Target, a DUF1905 domain-containing protein: MITFKAEIERFNEMGEKSGWTYVFIPQAIANQLKPDCRKSFRVKGKLDNVDIEGLSFVPMGEGNFIMALNAALRKKLRKEKGAVIELSLEEDKTFKIEMPEDLELCLADEPHLLKNFLKQPKSHQNWYINWLNTAKTEATRTKRIVKIVSAMDKDWDFGTMMRDGKPREEK

Starting design, a 63-residue minibinder: NKEELEEKEDEMFDIIEIAIFMREEGTVKNFEFEFDGRDFEFDLDKQDTALEFYKEFFKKLKQ

Co-folded model of the target and the binder:
């Protein structure tokens, strides 16, 4: 468990009003959590007094990372850009890419749904599971489960689902 | 509407996270998706960082 402070930052480089809110994780801190890692990994612990699990550190180059703070998390923190939070984190090694129980239950509703999911390569199955697990609210998670189930009903792959059924552009 | 803007911002970051995961897995080179009624494509070999994906995303939004 590593404890450190970070300032909440917001990135809107292109002059856009919209952007995303994050904290920057220097290489020195990230290396203490997971030595010599250049790829995304998940963390658990506390931001101030808010418990978190399964949040991602995503690469920013040279062993540095960022961690996004979505709107729901910022409301729990009651903090915005410019505020300082205290992070007490460790690698979330128990966070596994396994079929979530709620997704499994929904796919089991009809035999062809689960069959269409499981016939895909394991790496592709993991794309659905990871996308579902990035949802930070139950409302978003539910919408994604519905979209996955609808895609399996149509025998779509992940790319077709993410294109909302539109054909792939030819190159 | 503030809530709609926040949801779009969260979705954009979620798309960037999955794109980075797909790149790290290394089994595909392109990620095509729909966002806010528009079609997008990431060349997973060209972007290494969350910042690079973010810049590419917003560059395409302006087009």
């Amino acid at each position: 468990m590593i404890t450190f402070k970070a300032e909440i930052e917001r990135f809107n480089e292109m002059g856009e009003k919209s952007g995303w809110t994050y904290v920057f994780i220097p290489q020195a801190i990230a290396n203490q959590l997971k030595p010599d890692c250049r790829k995304s990994f998940r963390v658990k612990g506390k931001l101030d007094n808010v418990d978190i699990e399964g949040l991602s550190f995503v690469p920013m180059g040279e062993g540095n990372f960022i961690m996004a703070l979505n709107a729901a998390l910022r409301k729990k923190l009651r903090k915005e850009k410019g505020a300082v939070i205290e992070l007490s984190l460790e690698e979330d090694k128990t966070f596994k890419i396994e079929m979530p129980e709620d997704l499994e239950l929904c796919l089991a509703d009809e035999p062809h749904l689960l069959k269409n999911f499981l016939k895909q390569p394991k790496s592709h199955q993991n794309w659905y599971i990871n996308w579902l697990n990035t949802a930070k609210t139950e409302a978003t998670r539910t919408k994604r489960i519905v979209k996955i189930v609808s895609a399996m009903d149509k025998d779509w792959d992940f790319g077709t689902m993410m294109r909302d059924g539109k054909p792939r552009e030819e190159k | 509407n503030k809530e709609e803007l926040e949801e779009k911002e969260d979705e954009m970051f979620d798309i960037i996270e999955i794109a980075i995961f797909m790149r790290e897995e290394g089994t595909v080179k392109n990620f095509e998706f729909e966002f806010d009624g528009r079609d997008f494509e990431f060349d997973l070999d060209k972007q290494d960082t969350a910042l690079e994906f973010y810049k590419e995303f917003f560059k395409k939004l302006k087009q």

The site includes a hydrophobic patch around target F11, W20, V58 and M60, and a helical surface bearing W127, W131, F158 and M162. The binder's first helix spans both regions, its second helix rests against the W20 patch, and its first strand lies beside target M162. All structures here are predicted, and the binding outcomes are computed from them rather than measured. Each step mutates the template, the best design so far.

## Step 1: E7D

Binder E7, in the first helix, has no stable contact with the target. Shortening it to aspartate gives no change in predicted binding. D7 is equally unengaged, which probably explains the tolerance, and the template keeps E7.

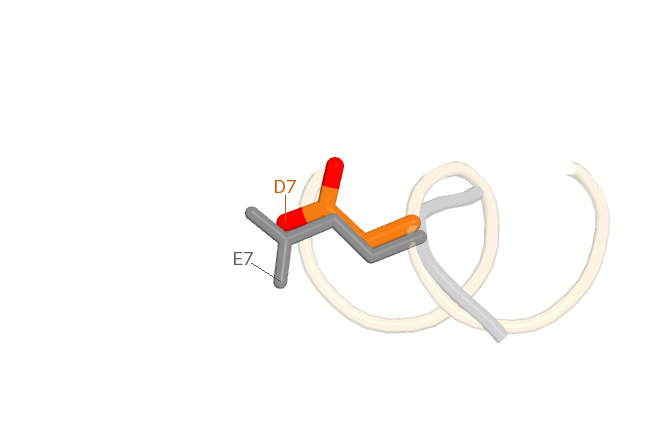
E7D, with the old side chain gray and the new one orange; target residues, blue in close-ups, are too distant to appear here. In every panel, a dashed line is a polar contact in that particular model; the text counts only contacts that most of the models share.

## Step 2: Y54R

Binder Y54, in the second helix, lies against target F11, G19 and W20 and hydrogen-bonds to the F11 backbone. What Y54R does is reduce predicted binding. Arginine retains the hydrogen bond and touches F11 and W20 but loses G19, while binder E6 gains a salt bridge to target R74. A flat ring likely fits this aromatic loop better than a flexible, charged chain. Y54 stays.

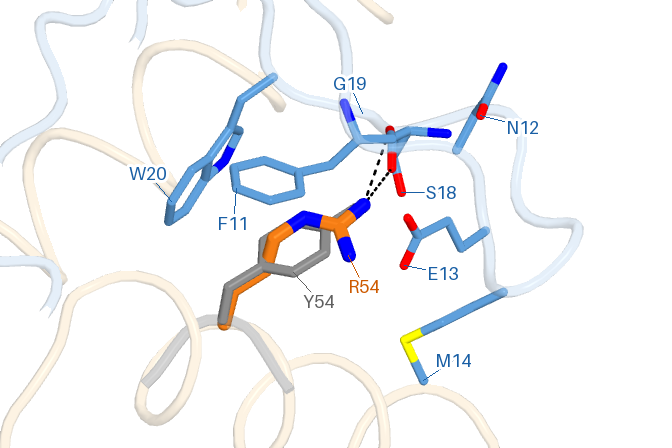
Y54R beside target F11, G19 and W20.

## Step 3: F13H

Binder F13, in the first helix, sits against target W20, V58 and A68. Should F13H be adopted, the target is expected to be held about equally tightly. Histidine keeps W20 and A68 and adds a hydrogen bond to W20, perhaps offsetting the loss of V58. Binder F58 also leaves target M14. The template is unchanged.

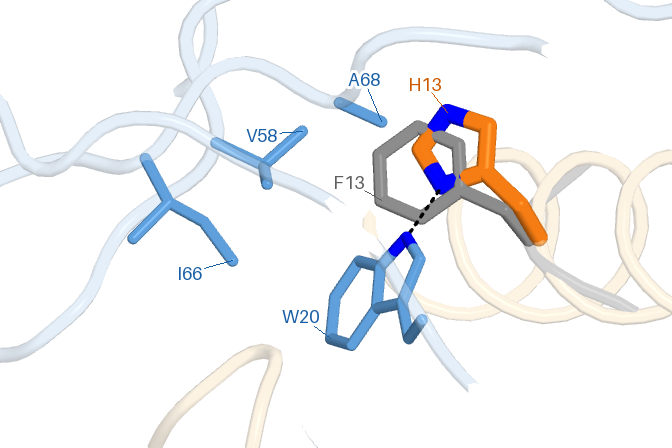
F13H with target W20, V58, I66 and A68.

## Step 4: A50W

Binder A50, in the second helix, nestles among target W20, V58 and I66 and shares a backbone hydrogen bond with P59. Tryptophan here makes a worse predicted binder and is discarded. The local contacts survive, but binder D10 loses target N70 and A71, and binder E34 loses target R163. The bulky ring may shift the binder enough to loosen distant contacts.

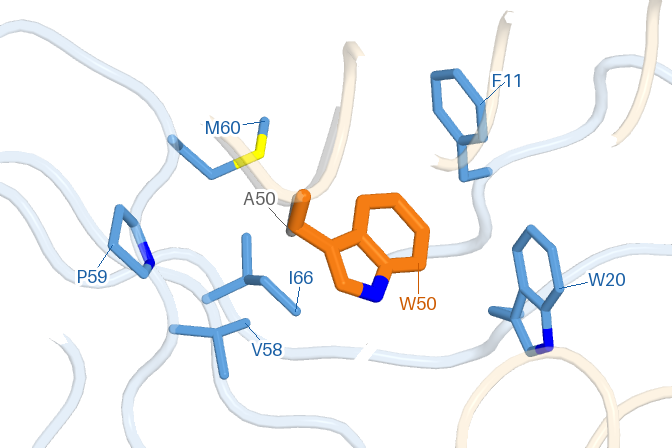
A50W among target W20, V58, P59 and I66.

## Step 5: K55H

Binder K55, in the second helix, touches target F11 and forms a salt bridge with E13. K55H essentially leaves predicted binding as it was. Histidine gives up F11 but contacts and hydrogen-bonds to E13, so one polar interaction plausibly replaces another. The template keeps K55.

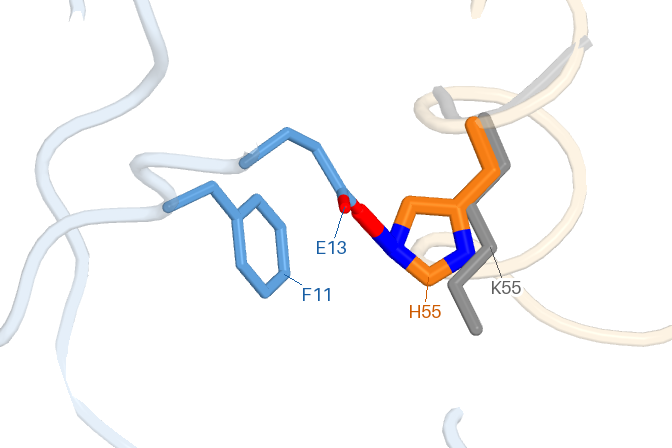
K55H near target F11 and E13.

## Step 6: I18M and F58V

Binder I18, in the first helix, contacts target W127, N130, W131 and F158, while binder F58, in the second, meets target M14 and E16. With both mutations, the target is predicted to be held more tightly, and the pair enters the template.

M18 keeps the same partners, whereas V58 has no lasting contact. Binder E6 gains a salt bridge to target R74, and binder E25 moves its hydrogen bond from target W127 to S123. Binder D14 and F21 lose target R144 and N130, respectively. Flexible methionine may settle among aromatic rings better than branched isoleucine, but neither mutation is tested alone.

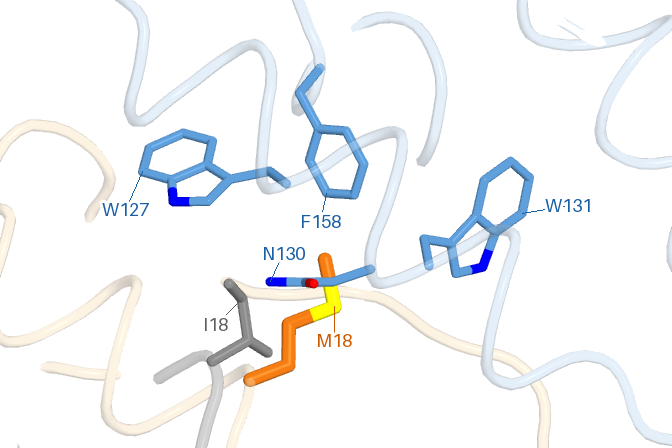
I18M against target W127, N130, W131 and F158.

## Step 7: D10I and I16M

In the first helix, binder D10 touches target N70 and hydrogen-bonds to the A71 backbone, and binder I16 leans on target W20. The result: a far worse predicted binder, which is dropped. No reliable bound arrangement emerges. Isoleucine cannot supply aspartate's side-chain hydrogen bond, a possible cause, although I16M may contribute.

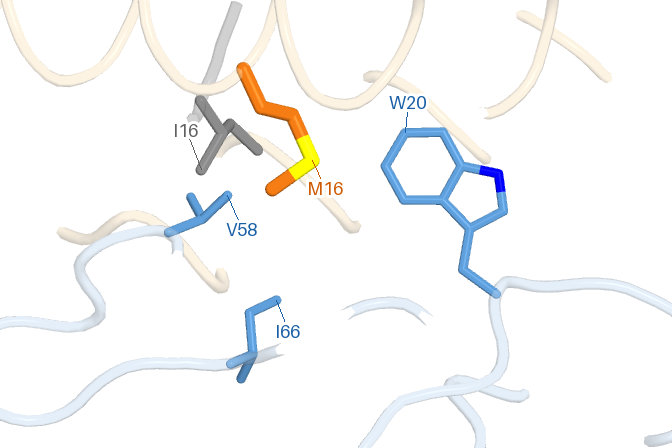
I16M with target W20, V58 and I66.

## Step 8: L5K

Binder L5, early in the first helix, only grazes target S18. What L5K does is leave modelled binding about where it was. Lysine brushes target K17, and binder F31 gains contact with target M162. The position seems peripheral enough to accept a charge. L5 is retained.

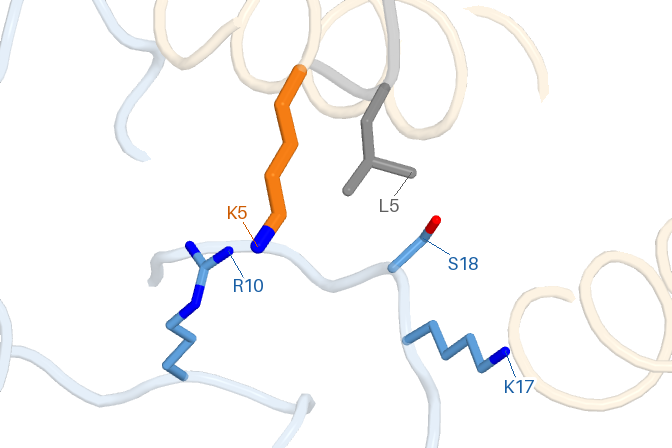
L5K near target R10, K17 and S18.

## Step 9: D14Q

Binder D14, in the first helix, rests on target T134. Should glutamine replace it, predicted affinity stays about the same. Q14 still meets T134, suggesting that the negative charge is dispensable. Binder L5, K29 and L61 pick up target K17, R168 and M14, respectively, without evident benefit, and the template stands.

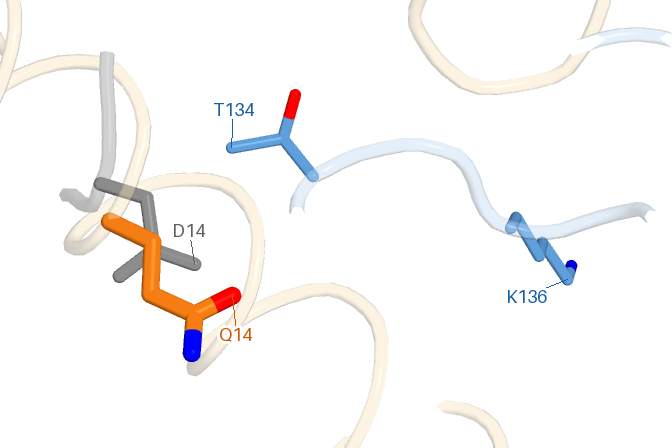
D14Q beside target T134 and K136.

## Step 10: K29R

Binder K29 lies in a loop and has no persistent target partner. Arginine yields a worse predicted binder, so K29 stays. R29 skims target R168, and binder F31 loses target F158. Proximity between positive charges may be unfavorable, but so faint a contact does not clearly explain the decline.

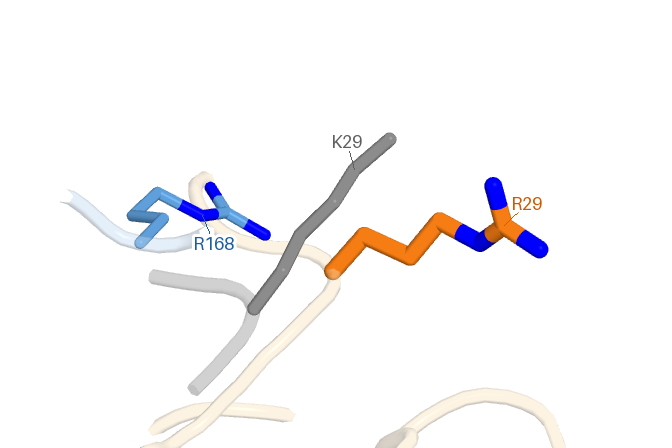
K29R near target R168.

## Step 11: I20V

Binder I20, in the first helix, presses against target V58. The effect of I20V is to reduce predicted binding. Valine loses V58 and only just reaches S40 and P59, so it is probably too short for this hydrophobic contact. Binder E6 also loses its salt bridge to target R74, although binder T49 gains target P59 and binder Y54 bonds to the target E13 backbone. I20 is kept.

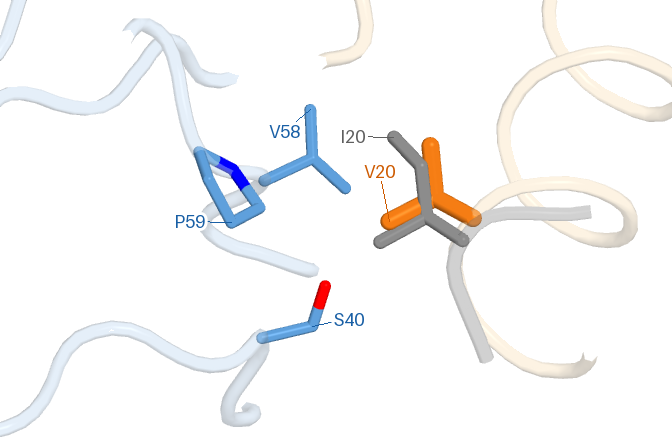
I20V with target S40, V58 and P59.

## Step 12: E24K and K29N

Binder E24, late in the first helix, contacts target K39 and S40, hydrogen-bonding to the serine's backbone and side chain. Binder K29, in the loop, has no steady partner. Should both mutations be adopted, the target is expected to be held far more weakly. The binder cannot be placed with confidence, and the pair is rejected. Charge reversal likely breaks the S40 bonds and repels K39, though the share due to K29N is unknown.

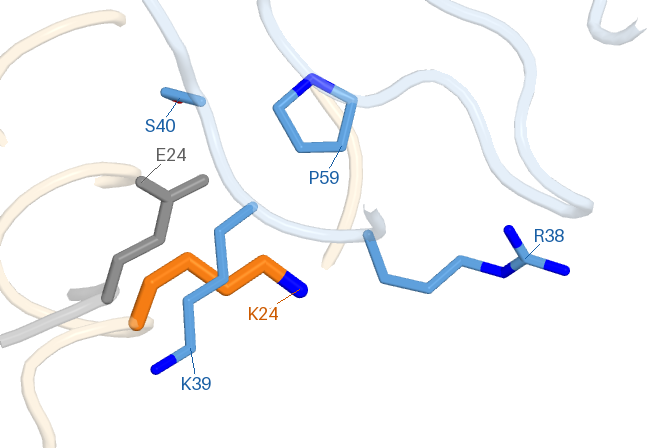
E24K beside target R38, K39 and S40.

## Step 13: D10L and Y54F

Binder D10 engages target N70 and the A71 backbone. Binder Y54 contacts target F11, G19 and W20 and, in this template, hydrogen-bonds to the S18 backbone. The two mutations together: a far worse predicted binder, with no dependable placement, so neither is kept. Each removes a hydrogen-bonding group. The parallel with step 7 suggests that position 10 dislikes hydrophobic residues, but it is never mutated alone.

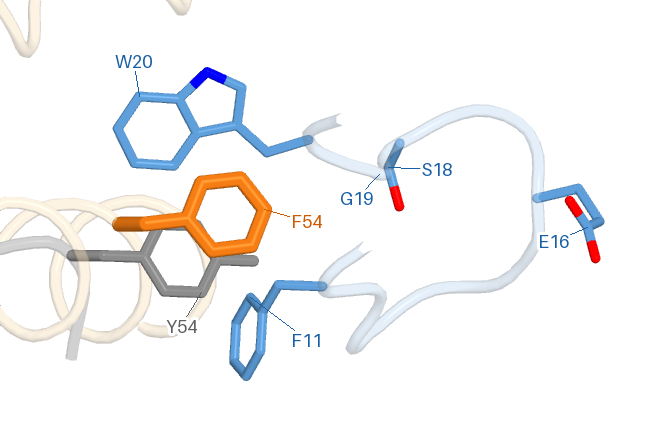
Y54F with target F11, S18, G19 and W20.

## Step 14: L51E

Binder L51, in the second helix, lies against target F11 and M60. What L51E does is weaken computed binding, and L51 stays. Glutamate reaches the same residues, probably at the cost of placing a charge on a nonpolar surface. Binder D14 gains a salt bridge to target R144 and binder E17 meets target T134, while binder E25 loses its bond to target S123.

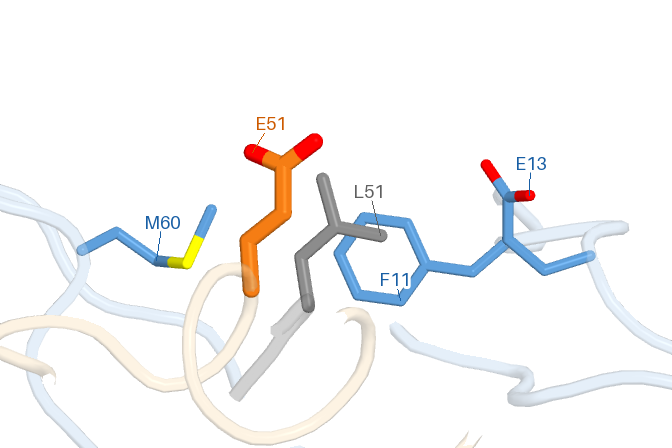
L51E near target F11, E13 and M60.

## Step 15: L5F and E11K

In the first helix, binder L5 brushes target S18, and binder E11 rests against target K136. With these mutations, the target is predicted to be held far more weakly, and neither is carried forward. F5 settles onto S18, but K11 disengages, and binder F21 and E25 lose target S40 and S123, respectively. Repulsion between the new lysine and K136 is plausible, although the larger F5 could also displace the helix.

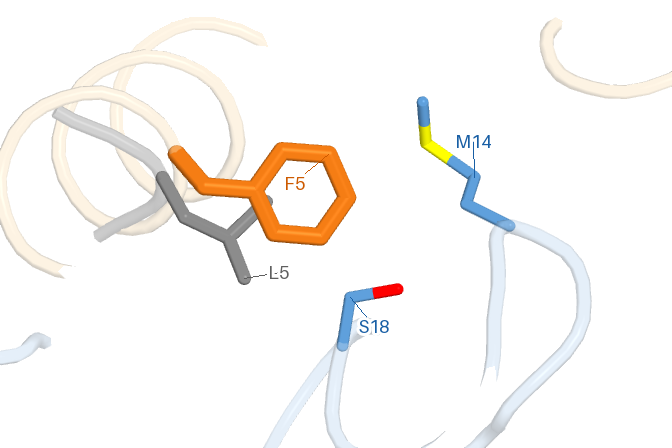
L5F near target M14 and S18, with the old binder laid onto the new pose.

## Step 16: L51H

Binder L51 again starts against target F11 and M60. Histidine makes a worse predicted binder and is set aside. It keeps both neighbors, while binder D14 pairs with target R144, binder E25 bonds to target W127, and binder F31 loses target F158. As with glutamate, a more polar side chain appears to suit this patch less well than leucine.

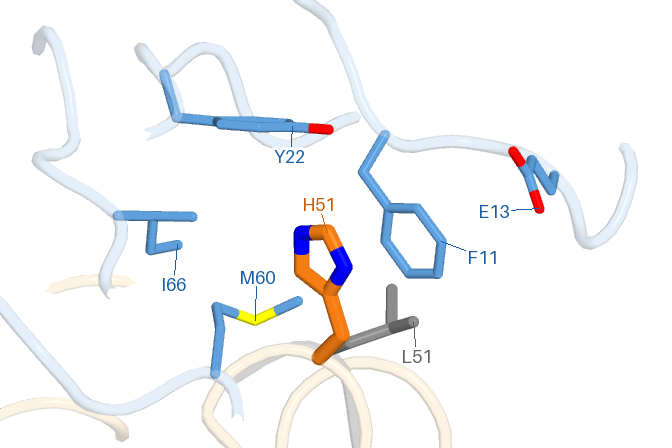
L51H with target F11, Y22, M60 and I66.

## Step 17: E6Y and A50I

Binder E6, in the first helix, touches target A71 and forms a salt bridge with R74. Binder A50 contacts target W20 and I66 and bonds to the P59 backbone. What the pair does is sharply reduce predicted binding, so the template stands. Y6 has no stable contact, and I50 adds target V58 but loses the backbone bond. Crowding at position 50 would agree with step 4, though the missing salt bridge may also matter.

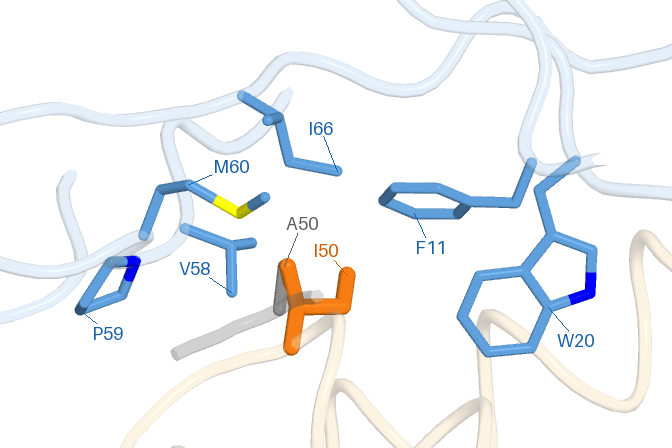
A50I among target W20, V58, P59 and I66.

## Step 18: E32P

Binder E32, in the first strand, lies against target R163. Should E32P be adopted, the target is expected to be held more tightly, and the mutation joins the template. P32 contacts target M162 instead. Its nonpolar ring plausibly suits methionine, and its restricted backbone may steady this segment.

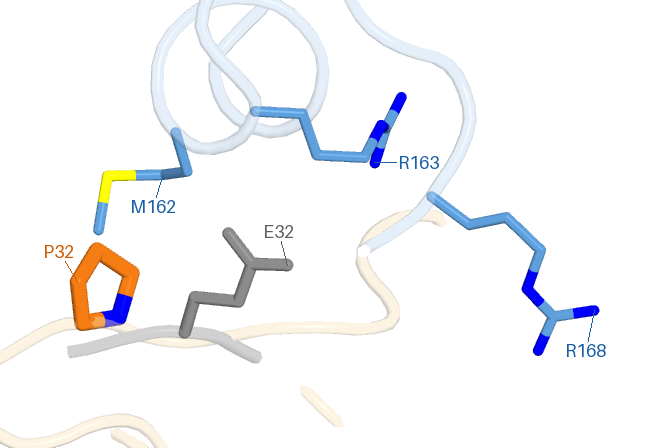
E32P beside target M162, R163 and R168.

## Final design and target preferences

The best design carries I18M, F58V and E32P and is predicted to bind far better than the start: NKEELEEKEDEMFDIIEMAIFMREEGTVKNFPFEFDGRDFEFDLDKQDTALEFYKEFVKKLKQ

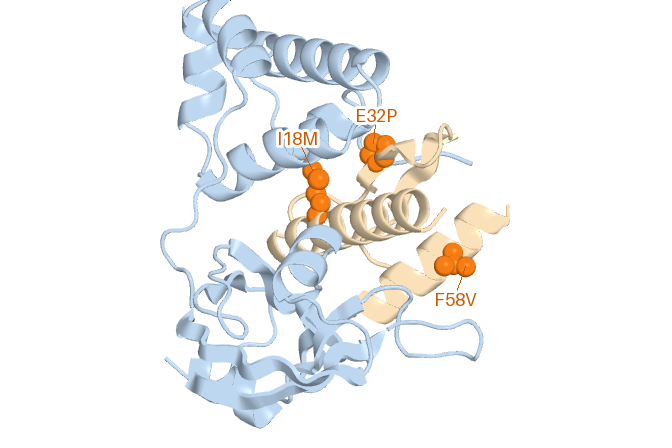
The final complex, with the target pale blue, the binder pale orange and the mutated side chains as orange spheres.

Around target F11, W20, V58 and M60, the predictions favor closely fitted, largely nonpolar binder residues: small A50, hydrophobic L51, aromatic Y54, and isoleucine over valine at position 20. Binder F13 and I16 also cover W20, with histidine tolerated at 13. On the target's helical surface, they favor binder P32 against M162 and support binder M18 against W127 and W131, although M18 is assessed only alongside F58V.

The predictions also favor keeping the acidic binder residues E6, D10, E11 and E24, which face target R74, the A71 backbone, K136 and K39/S40, respectively; this evidence comes entirely from paired mutations. Binder positions 5, 7, 14 and 55 tolerate the single substitutions tried. The changes to avoid, by these predictions, are bulk at binder position 50, polarity at 51, shortening at 20, arginine at 29 or 54, and probably hydrophobic or positive replacements for the acidic anchors.